Researcher: The target is a universal stress protein, with this sequence: MYDTILVPLDGSELAKAIIPHVKAMAAGHQAEVILLHVLPATGVVPDVAAKERQEAEEELSEVEDELIKDGVKARKAIRHGADPAAEIVDYADVNDIDLIAMSTHGRSGVGRWVWGSVASRVLRGTSAPILLIRSPGAPVSVG

The starting minibinder is: MTIALILPLKNGPDLILAVEASDMDRKIREHLHFLPDGRSVTVVDLATNRELMAIRKPKRASQ

Computed backbone of the complex, before any changes:
């Protein structure tokens, strides 16, 4: 059923919490995993932009290597944009992604679900199912 | 009305779909195989993030 799984990462341990679950899903479906990092829009100071890109490449390579060592087909992608949710949704649409897998801030509870702003916007913007881990205790972002 | 269908997977993450409320029954049927027996699909109003209902998958008899 799922041939391609998109995994947005942002350099945080929170975002990487989804990786063990992505391995299990990919193995069960023989799926390719695409690791996506969204960097700030172009126009930032060149030295900062180069450092951020290098850090993103290092993170993506580390996770890619981990997946490949476990027998999971994986590749990397970097996009630039001011709105990570928009870039994730666009990537998923253009590349016919079957599943988006991400970690977010959130809690289930009495009558209410709270999601991180990126996850909420991705969920609203895509027809693809989302595999989601909710991680408590993260700071609330100003929206 | 846009809702989220939340299907808790065994010992792991949730599988979540944003759908129009008019498609709820069809989307649940299409994805029910991911839901462990005896677990519930939670239906959430995406505008307010409030839980609207929970729909339990019956346990099946084992062989």
């Amino acid at each position: 059923m799922y041939d391609t799984i998109l995994v947005p990462l942002d350099g945080s341990e929170l975002a990487k919490a989804i990786i063990p679950h992505v391995k299990a899903m990919a193995a069960g479906h023989q799926a390719e995993v695409i690791l996506l990092h969204v960097l700030p829009a172009t126009g930032v100071v060149p030295d900062v932009a180069a450092k951020e890109r290098q850090e993103a490449e290092e993170e993506l390579s580390e996770v890619e290597d981990e997946l490949i060592k476990d027998g999971v087909k994986a590749r990397k992608a970097i996009r630039h944009g001011a709105d990570p949710a928009a870039e994730i949704v666009d990537y998923a649409d253009v590349n016919d992604i079957d599943l988006i897998a991400m970690s977010t801030h959130g809690r289930s509870g009495v009558g209410r679900w709270v999601w991180g702003s990126v996850a909420s916007r991705v969920l609203r913007g895509t027809s693809a199912p989302i595999l989601l881990i909710r991680s408590p205790g993260a700071p609330v972002s100003v929206g | 009305m846009t809702i989220a269908l939340i299907l808790p997977l065994k010992n792991g993450p949730d599988l979540i779909l944003a759908v129009e409320a008019s498609d709820m029954d069809r989307k649940i049927r299409e994805h029910l195989h991911f839901l462990p027996d005896g677990r519930s699909v939670t239906v959430v109003d995406l505008a307010t993030n409030r839980e609207l209902m929970a729909i339990r998958k019956p346990k099946r008899a084992s062989q």

Modeller: All the structures and binding effects here are computed, so however plausible, they are predictions rather than measurements.

Researcher: The first trial swaps the binder's H to L at position 31 and N to Y at position 49. H31 grazes the target's P129, while N49 hydrogen-bonds to the target's W113 backbone and to W115. What happens?

Modeller: Computed binding goes down sharply, and no reliable bound structure emerges. Tyrosine may not fit where asparagine makes its bonds, but either swap could be responsible. The starting design remains the baseline.

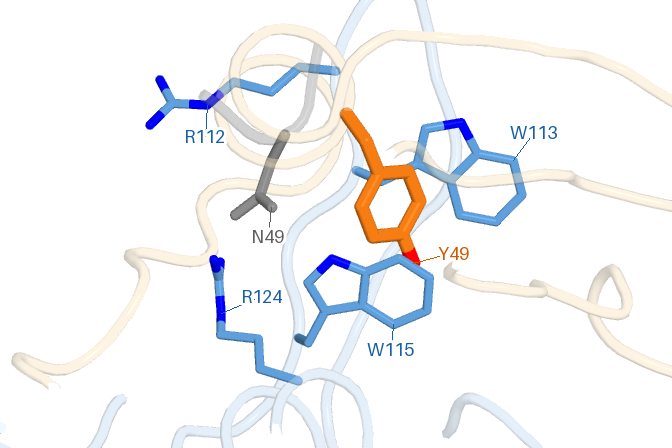
N to Y at position 49 is laid onto the baseline pose, with the old side chain gray, the new one orange, and target R112, W113, W115 and R124 blue. Dashes in these pictures mark polar contacts in a single prediction; the text follows the consensus of the predictions, so the two can differ.

Researcher: What about L to F at position 17 with E to F at position 51? L17 rests on target P129, and E51 lies against target G111, sharing a backbone hydrogen bond.

Modeller: Computed binding is about the same, so neither is kept. Both phenylalanines preserve the old contacts. The G111 bond uses the main chain, which may explain why glutamate is replaceable here.

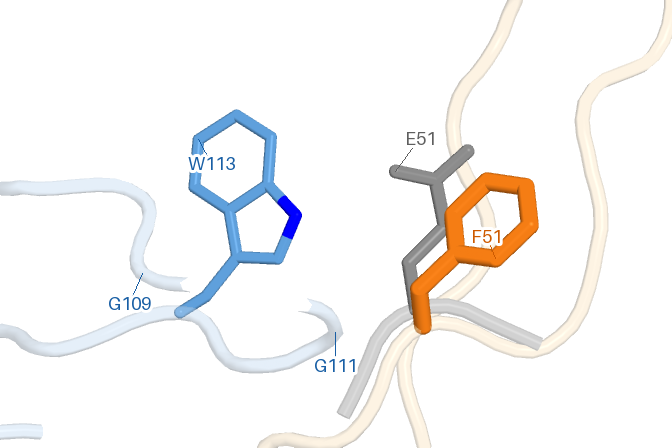
E to F at position 51 appears with target G109, G111 and W113.

Researcher: Binder A4 only just reaches target L123. How does A to V at position 4 fare?

Modeller: Computed binding holds level, and the baseline stays. Valine settles against L123, but that extra hydrophobic contact seems too modest to matter.

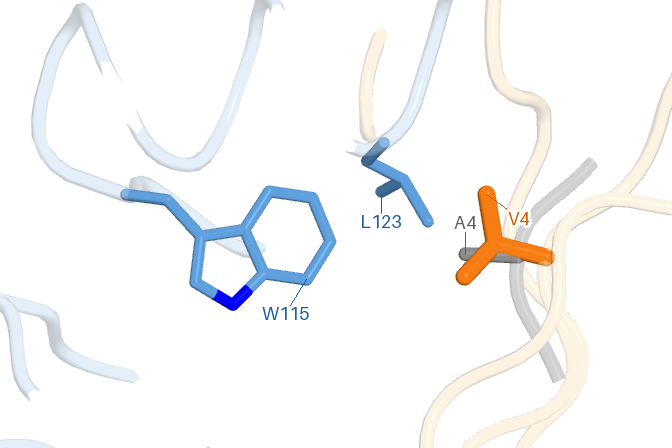
A to V at position 4 appears with target W115 and L123.

Researcher: And A to D at position 4, beside that same leucine?

Modeller: Computed binding goes down. Aspartate finds no lasting contact, and binder A18 loses its hold on target L123. A charge is probably unwelcome on a hydrophobic patch that accepts alanine or valine.

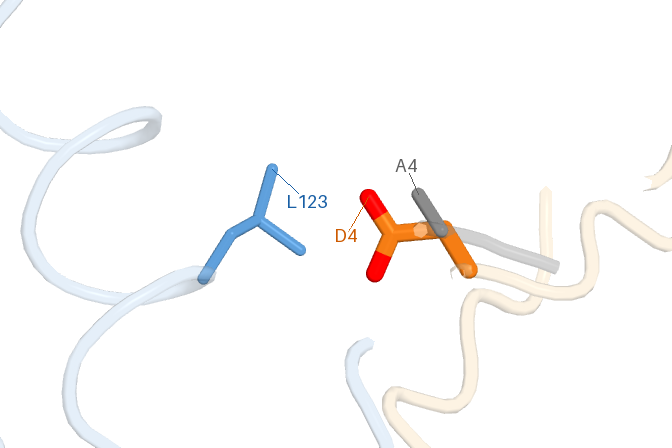
A to D at position 4 is shown with target L123.

Researcher: Suppose A to D at position 4 comes with H to Q at position 31. The old residues brush target L123 and P129, respectively.

Modeller: Computed binding goes far down, with no dependable placement of the binder. Aspartate alone costs less, so losing H31 or gaining glutamine appears to add harm, though the faint P129 contact doesn't explain why.

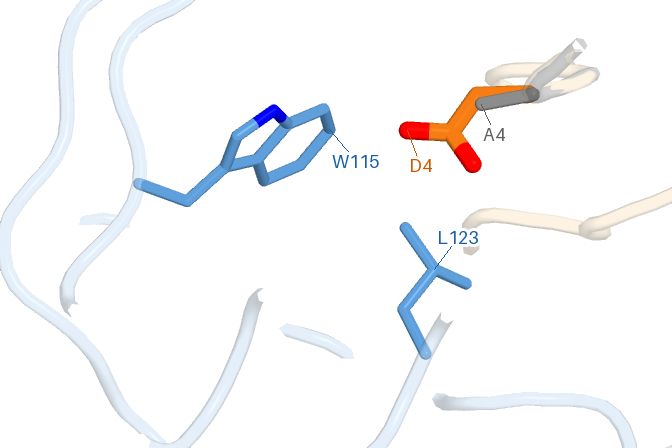
A to D at position 4 is overlaid on the baseline pose near target W115 and L123.

Researcher: The next trial has D to F at position 14 and L to D at position 46. D14 makes a salt bridge to target R134 and a backbone bond to L132. L46 lies against target L123 and R124, with its backbone bonded to R124.

Modeller: There is little change in computed binding, and neither swap is adopted. F14 keeps the backbone bond and trades the salt bridge for packing against target W113, W115 and R134. D46 retains only its backbone bond. A gain at one site may offset a loss at the other.

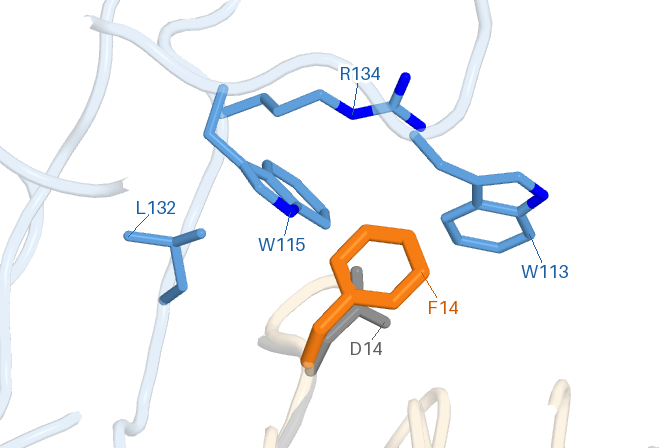
D to F at position 14 appears with target W113, W115, L132 and R134.

Researcher: What follows from L to F at position 15 and N to V at position 49? L15 sits against target P129, and N49 has its bonds to target W113 and W115.

Modeller: Computed binding goes down steeply, leaving no trustworthy pose. Phenylalanine may be too bulky, and valine, branched next to the backbone, may distort the pairing with W113. Their effects can't be separated.

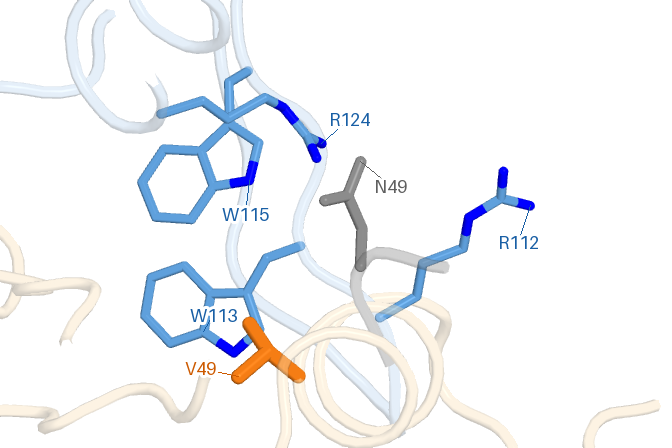
N to V at position 49 is overlaid on the baseline pose near target R112, W113, W115 and R124.

Researcher: Take G to M at position 12 with N to Y at position 49. G12 has no persistent target contact, while N49 bonds to those two tryptophans.

Modeller: Again computed binding goes a long way down, and the binder's placement is uncertain. Both designs with Y49 behave this way, which casts suspicion on it without isolating it.

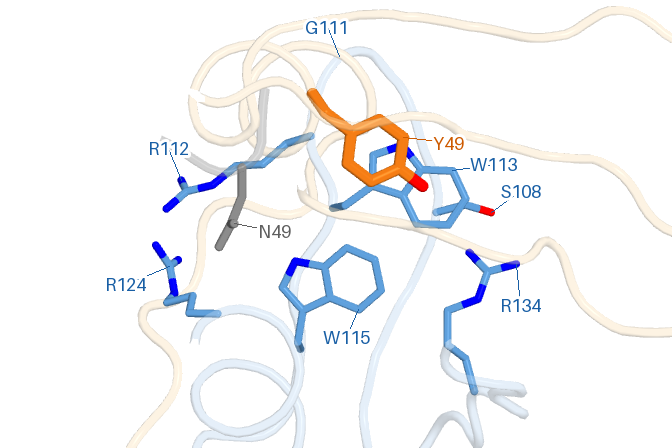
N to Y at position 49 is overlaid on the baseline pose among target residues including R112, W113, W115 and R124.

Researcher: What does L to T at position 15 do alone, where leucine meets target P129?

Modeller: It sends computed binding sharply down, with no convincing complex predicted. Threonine is shorter, more polar and differently branched, so leucine's shape or hydrophobicity probably matters here.

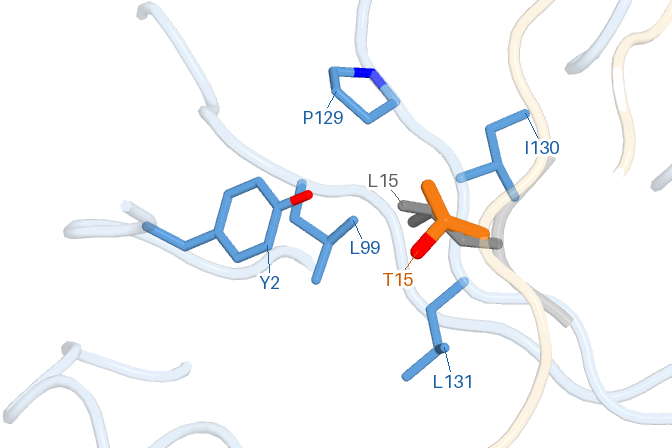
L to T at position 15 appears with target Y2, L99, P129, I130 and L131.

Researcher: Now N to G at position 11 and N to G at position 49. N11 skims target H21, and N49 bonds to target W113 and W115.

Modeller: Computed binding goes up, and both swaps enter the baseline. G11 still skims H21, G49 keeps only the backbone pairing with W113, and binder A18 stops packing against target L123. Those contacts don't explain the gain. Glycine and asparagine both adopt backbone angles awkward for most residues, which might be why position 49 accepts them.

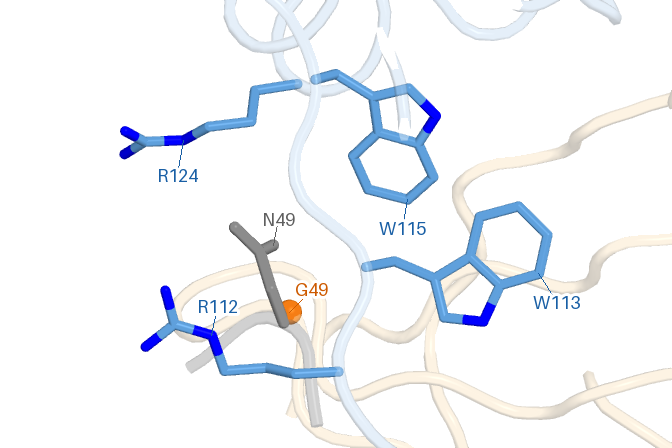
N to G at position 49 appears with target R112, W113, W115 and R124.

Researcher: From there, consider L to M at position 15 and E to A at position 51. L15 now lightly touches target Y2, L99, P129, I130 and L131. E51 still holds target G111.

Modeller: Computed binding goes down. M15 packs against Y2 and P129, but A51 loses both the packing and the backbone bond at G111. That loss may be the cost, or methionine may fill leucine's space poorly.

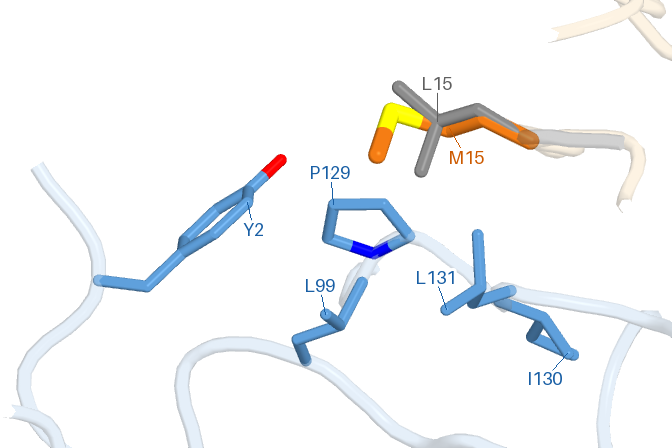
L to M at position 15 appears with target Y2, L99, P129, I130 and L131.

Researcher: How about L to Y at position 46 and E to D at position 51? L46 leans on target L123 and R124, and E51 pairs with target G111.

Modeller: Computed binding goes down heavily. Y46 leaves L123, lying against target W113 and R124 and bonding to R124's backbone. D51 exchanges G111 for a salt bridge to target R112. Binder A4 gains W113, but binder I6 loses target W115, and G49 loses its backbone bond to W113. The new contacts apparently can't compensate for the disrupted strand pairing.

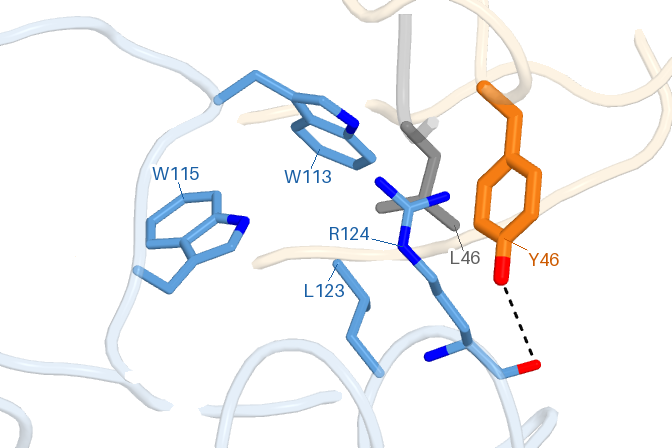
L to Y at position 46 appears with target W113, W115, L123 and R124.

Researcher: This trial makes D to E at position 14 and V to I at position 44. D14 bonds to target L132 and R134, and V44 touches target W113.

Modeller: Computed binding is essentially unchanged, so the baseline stands. E14 keeps both bonds and reaches W113, I44 adds target W115, and binder A18 regains target L123. These conservative swaps seem tolerated, though the added contacts bring no clear benefit.

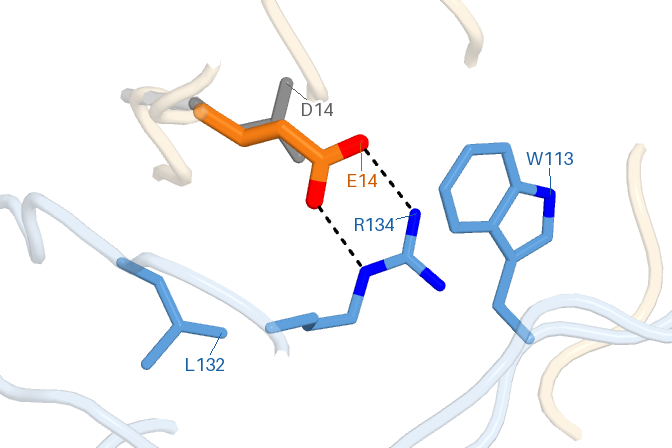
D to E at position 14 appears with target W113, L132 and R134.

Researcher: What of D to Y at position 14 with G to N at position 49? D14 has its salt bridge to target R134 and backbone bond to L132. G49 pairs with target W113.

Modeller: Computed binding goes up, making this the baseline. Y14 keeps the L132 bond, lies against W113 and R134, and hydrogen-bonds to R134. The restored N49 keeps the pairing and adds bonds to target W115 and R124, while binder A18 returns to target L123. An aromatic ring plausibly suits the flat faces of tryptophan and arginine, but either swap could supply the gain.

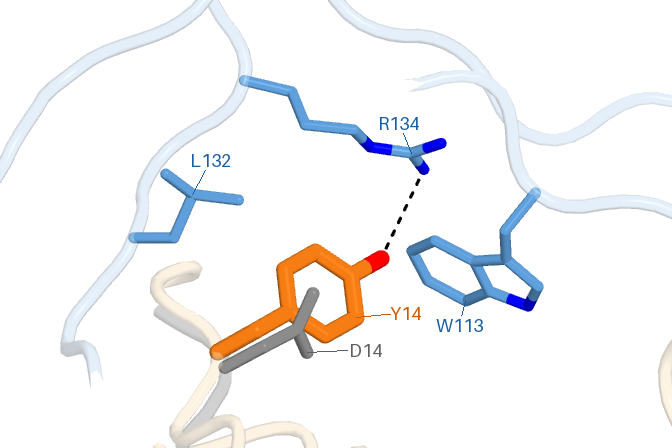
D to Y at position 14 appears with target W113, L132 and R134.

Researcher: With binder A18 against target L123, what does A to K at position 18 do?

Modeller: Computed binding goes up, and lysine joins the baseline. It runs along target L123 and R124 and hydrogen-bonds to the backbones of L123, R124 and T126. Binder F34 also gains target M1. Lysine's carbon chain probably supplies packing while its charged tip reaches exposed carbonyl oxygens.

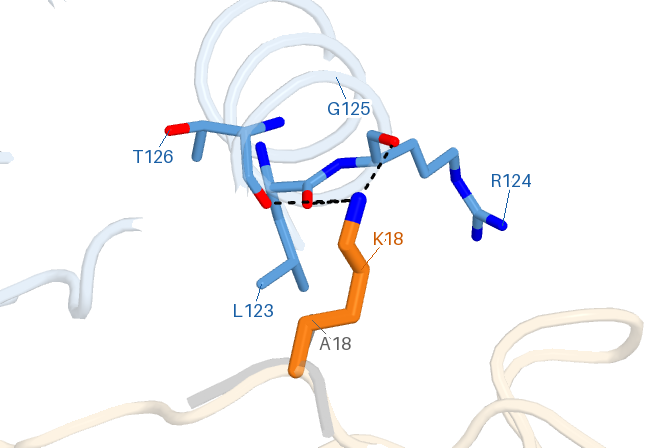
A to K at position 18 appears with target L123, R124, G125 and T126.

Researcher: Next come I to D at position 6 and R to F at position 50. I6 nestles against target W113 and W115, while R50 grazes target G111 and R112.

Modeller: Computed binding goes far down. Neither new residue holds a target contact. Binder F34 loses target Y2 and M25, and N49 loses its bond to target W115. Replacing a hydrophobic partner of the tryptophans with a charge is the likelier cause, though F50 may contribute.

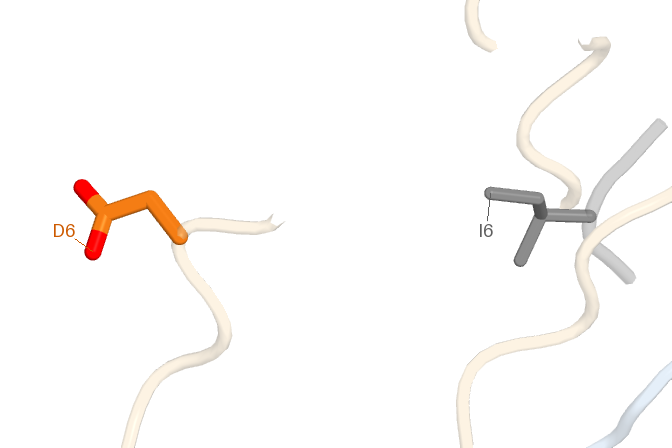
I to D at position 6 is shown with the old binder laid onto the new pose and no target residue close enough to draw.

Researcher: And L to V at both positions 15 and 17? L15 brushes target Y2, L99, P129 and I130, and L17 rests on P129.

Modeller: Down goes computed binding, by a wide margin. Both valines make only glancing contacts. Binder K18 loses its packing with target L123, and F34 loses target M1 and Y2. The shorter side chains may seat this strand less well.

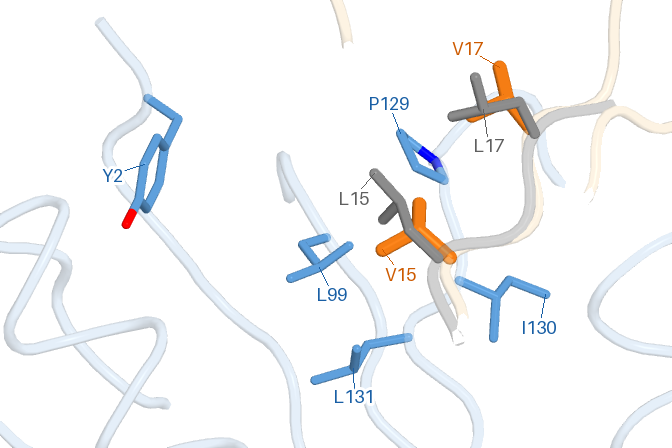
L to V at positions 15 and 17 appears with target Y2, L99, P129, I130 and L131.

Researcher: What about P to L at position 13 with L to I at position 15? P13 sits against target H21 and L131, and L15 has those same light contacts.

Modeller: Computed binding goes down sharply. L13 keeps proline's partners and adds target I133, while I15 touches the target only faintly. Binder K18 loses its bond to target L123, and F34 loses target Y2 and M25. Either change in shape may shift the binder enough to disturb distant contacts.

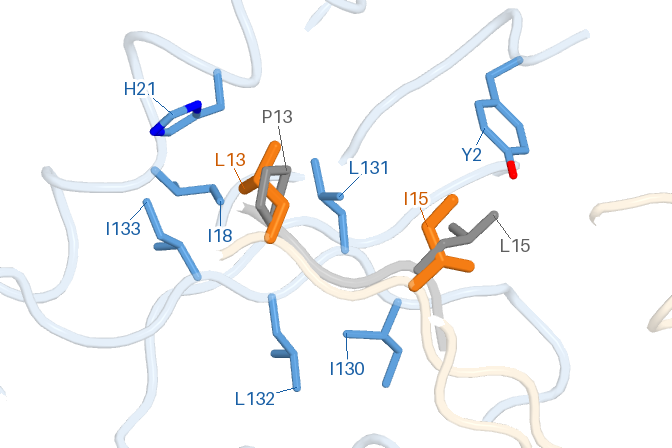
P to L at position 13 and L to I at position 15 appear with target residues including Y2, H21, L131 and I133.

Researcher: Consider L to Q at position 9 and L to I at position 17. L9 skims target M25 and L131, and L17 lies on target P129.

Modeller: Computed binding goes down. Q9 only grazes L131, and I17 loosens on P129. Binder Y14, K18 and F34 lose packing against target R134, L123 and M1, respectively. Added polarity or altered branching may unsettle the sheet.

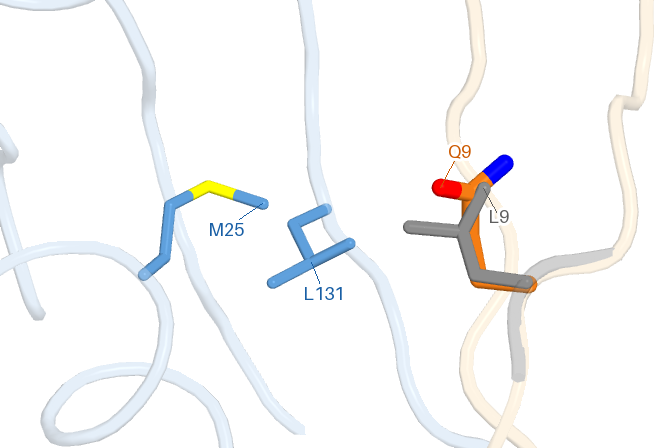
L to Q at position 9 appears with target M25 and L131.

Researcher: Which design comes out best overall?

Modeller: The one carrying N to G at position 11, D to Y at position 14 and A to K at position 18, with N49 restored. Its computed binding is far above the start, and its interface is confidently predicted. Its sequence is: MTIALILPLKGGPYLILKVEASDMDRKIREHLHFLPDGRSVTVVDLATNRELMAIRKPKRASQ

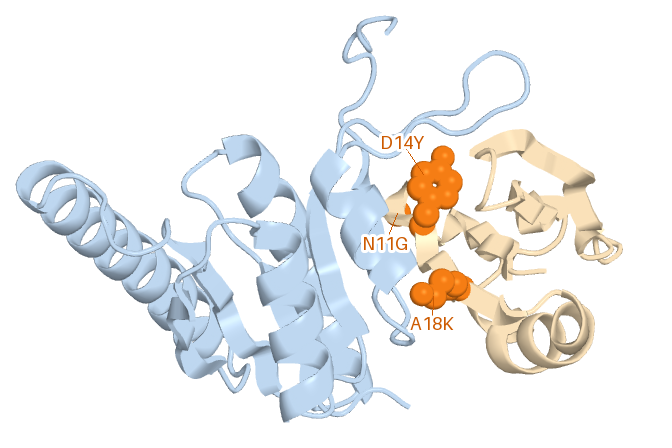
The whole final complex shows the target in pale blue and the binder in pale orange, with side chains that differ from the start as orange spheres.

Researcher: What does this target want from a binder?

Modeller: The predictions favor backbone pairing along two binder strands: positions 14 and 16 with target L132 and I130, and positions 49 and 51 with target W113 and G111. Hydrophobic binder residues I6, I16, V44 and L46 cover the target's W113, W115 and L123 patch. Binder P13 meets target H21 and L131, L17 meets target P129, and F34 covers target M1, Y2 and M25.

The clearest single gain is lysine at position 18, reaching the target backbone around R124. The predictions also favor tyrosine at 14 and asparagine or glycine at 49, though that evidence comes from paired swaps. Leucine is worth keeping at 15 despite its light contacts, since every design replacing it has lower computed binding.

They argue against aspartate at position 4 and, less directly, against aspartate at 6, valine or isoleucine at 17, and tyrosine or valine at 49. Extra contacts seem a poor trade whenever they cost the backbone pairing.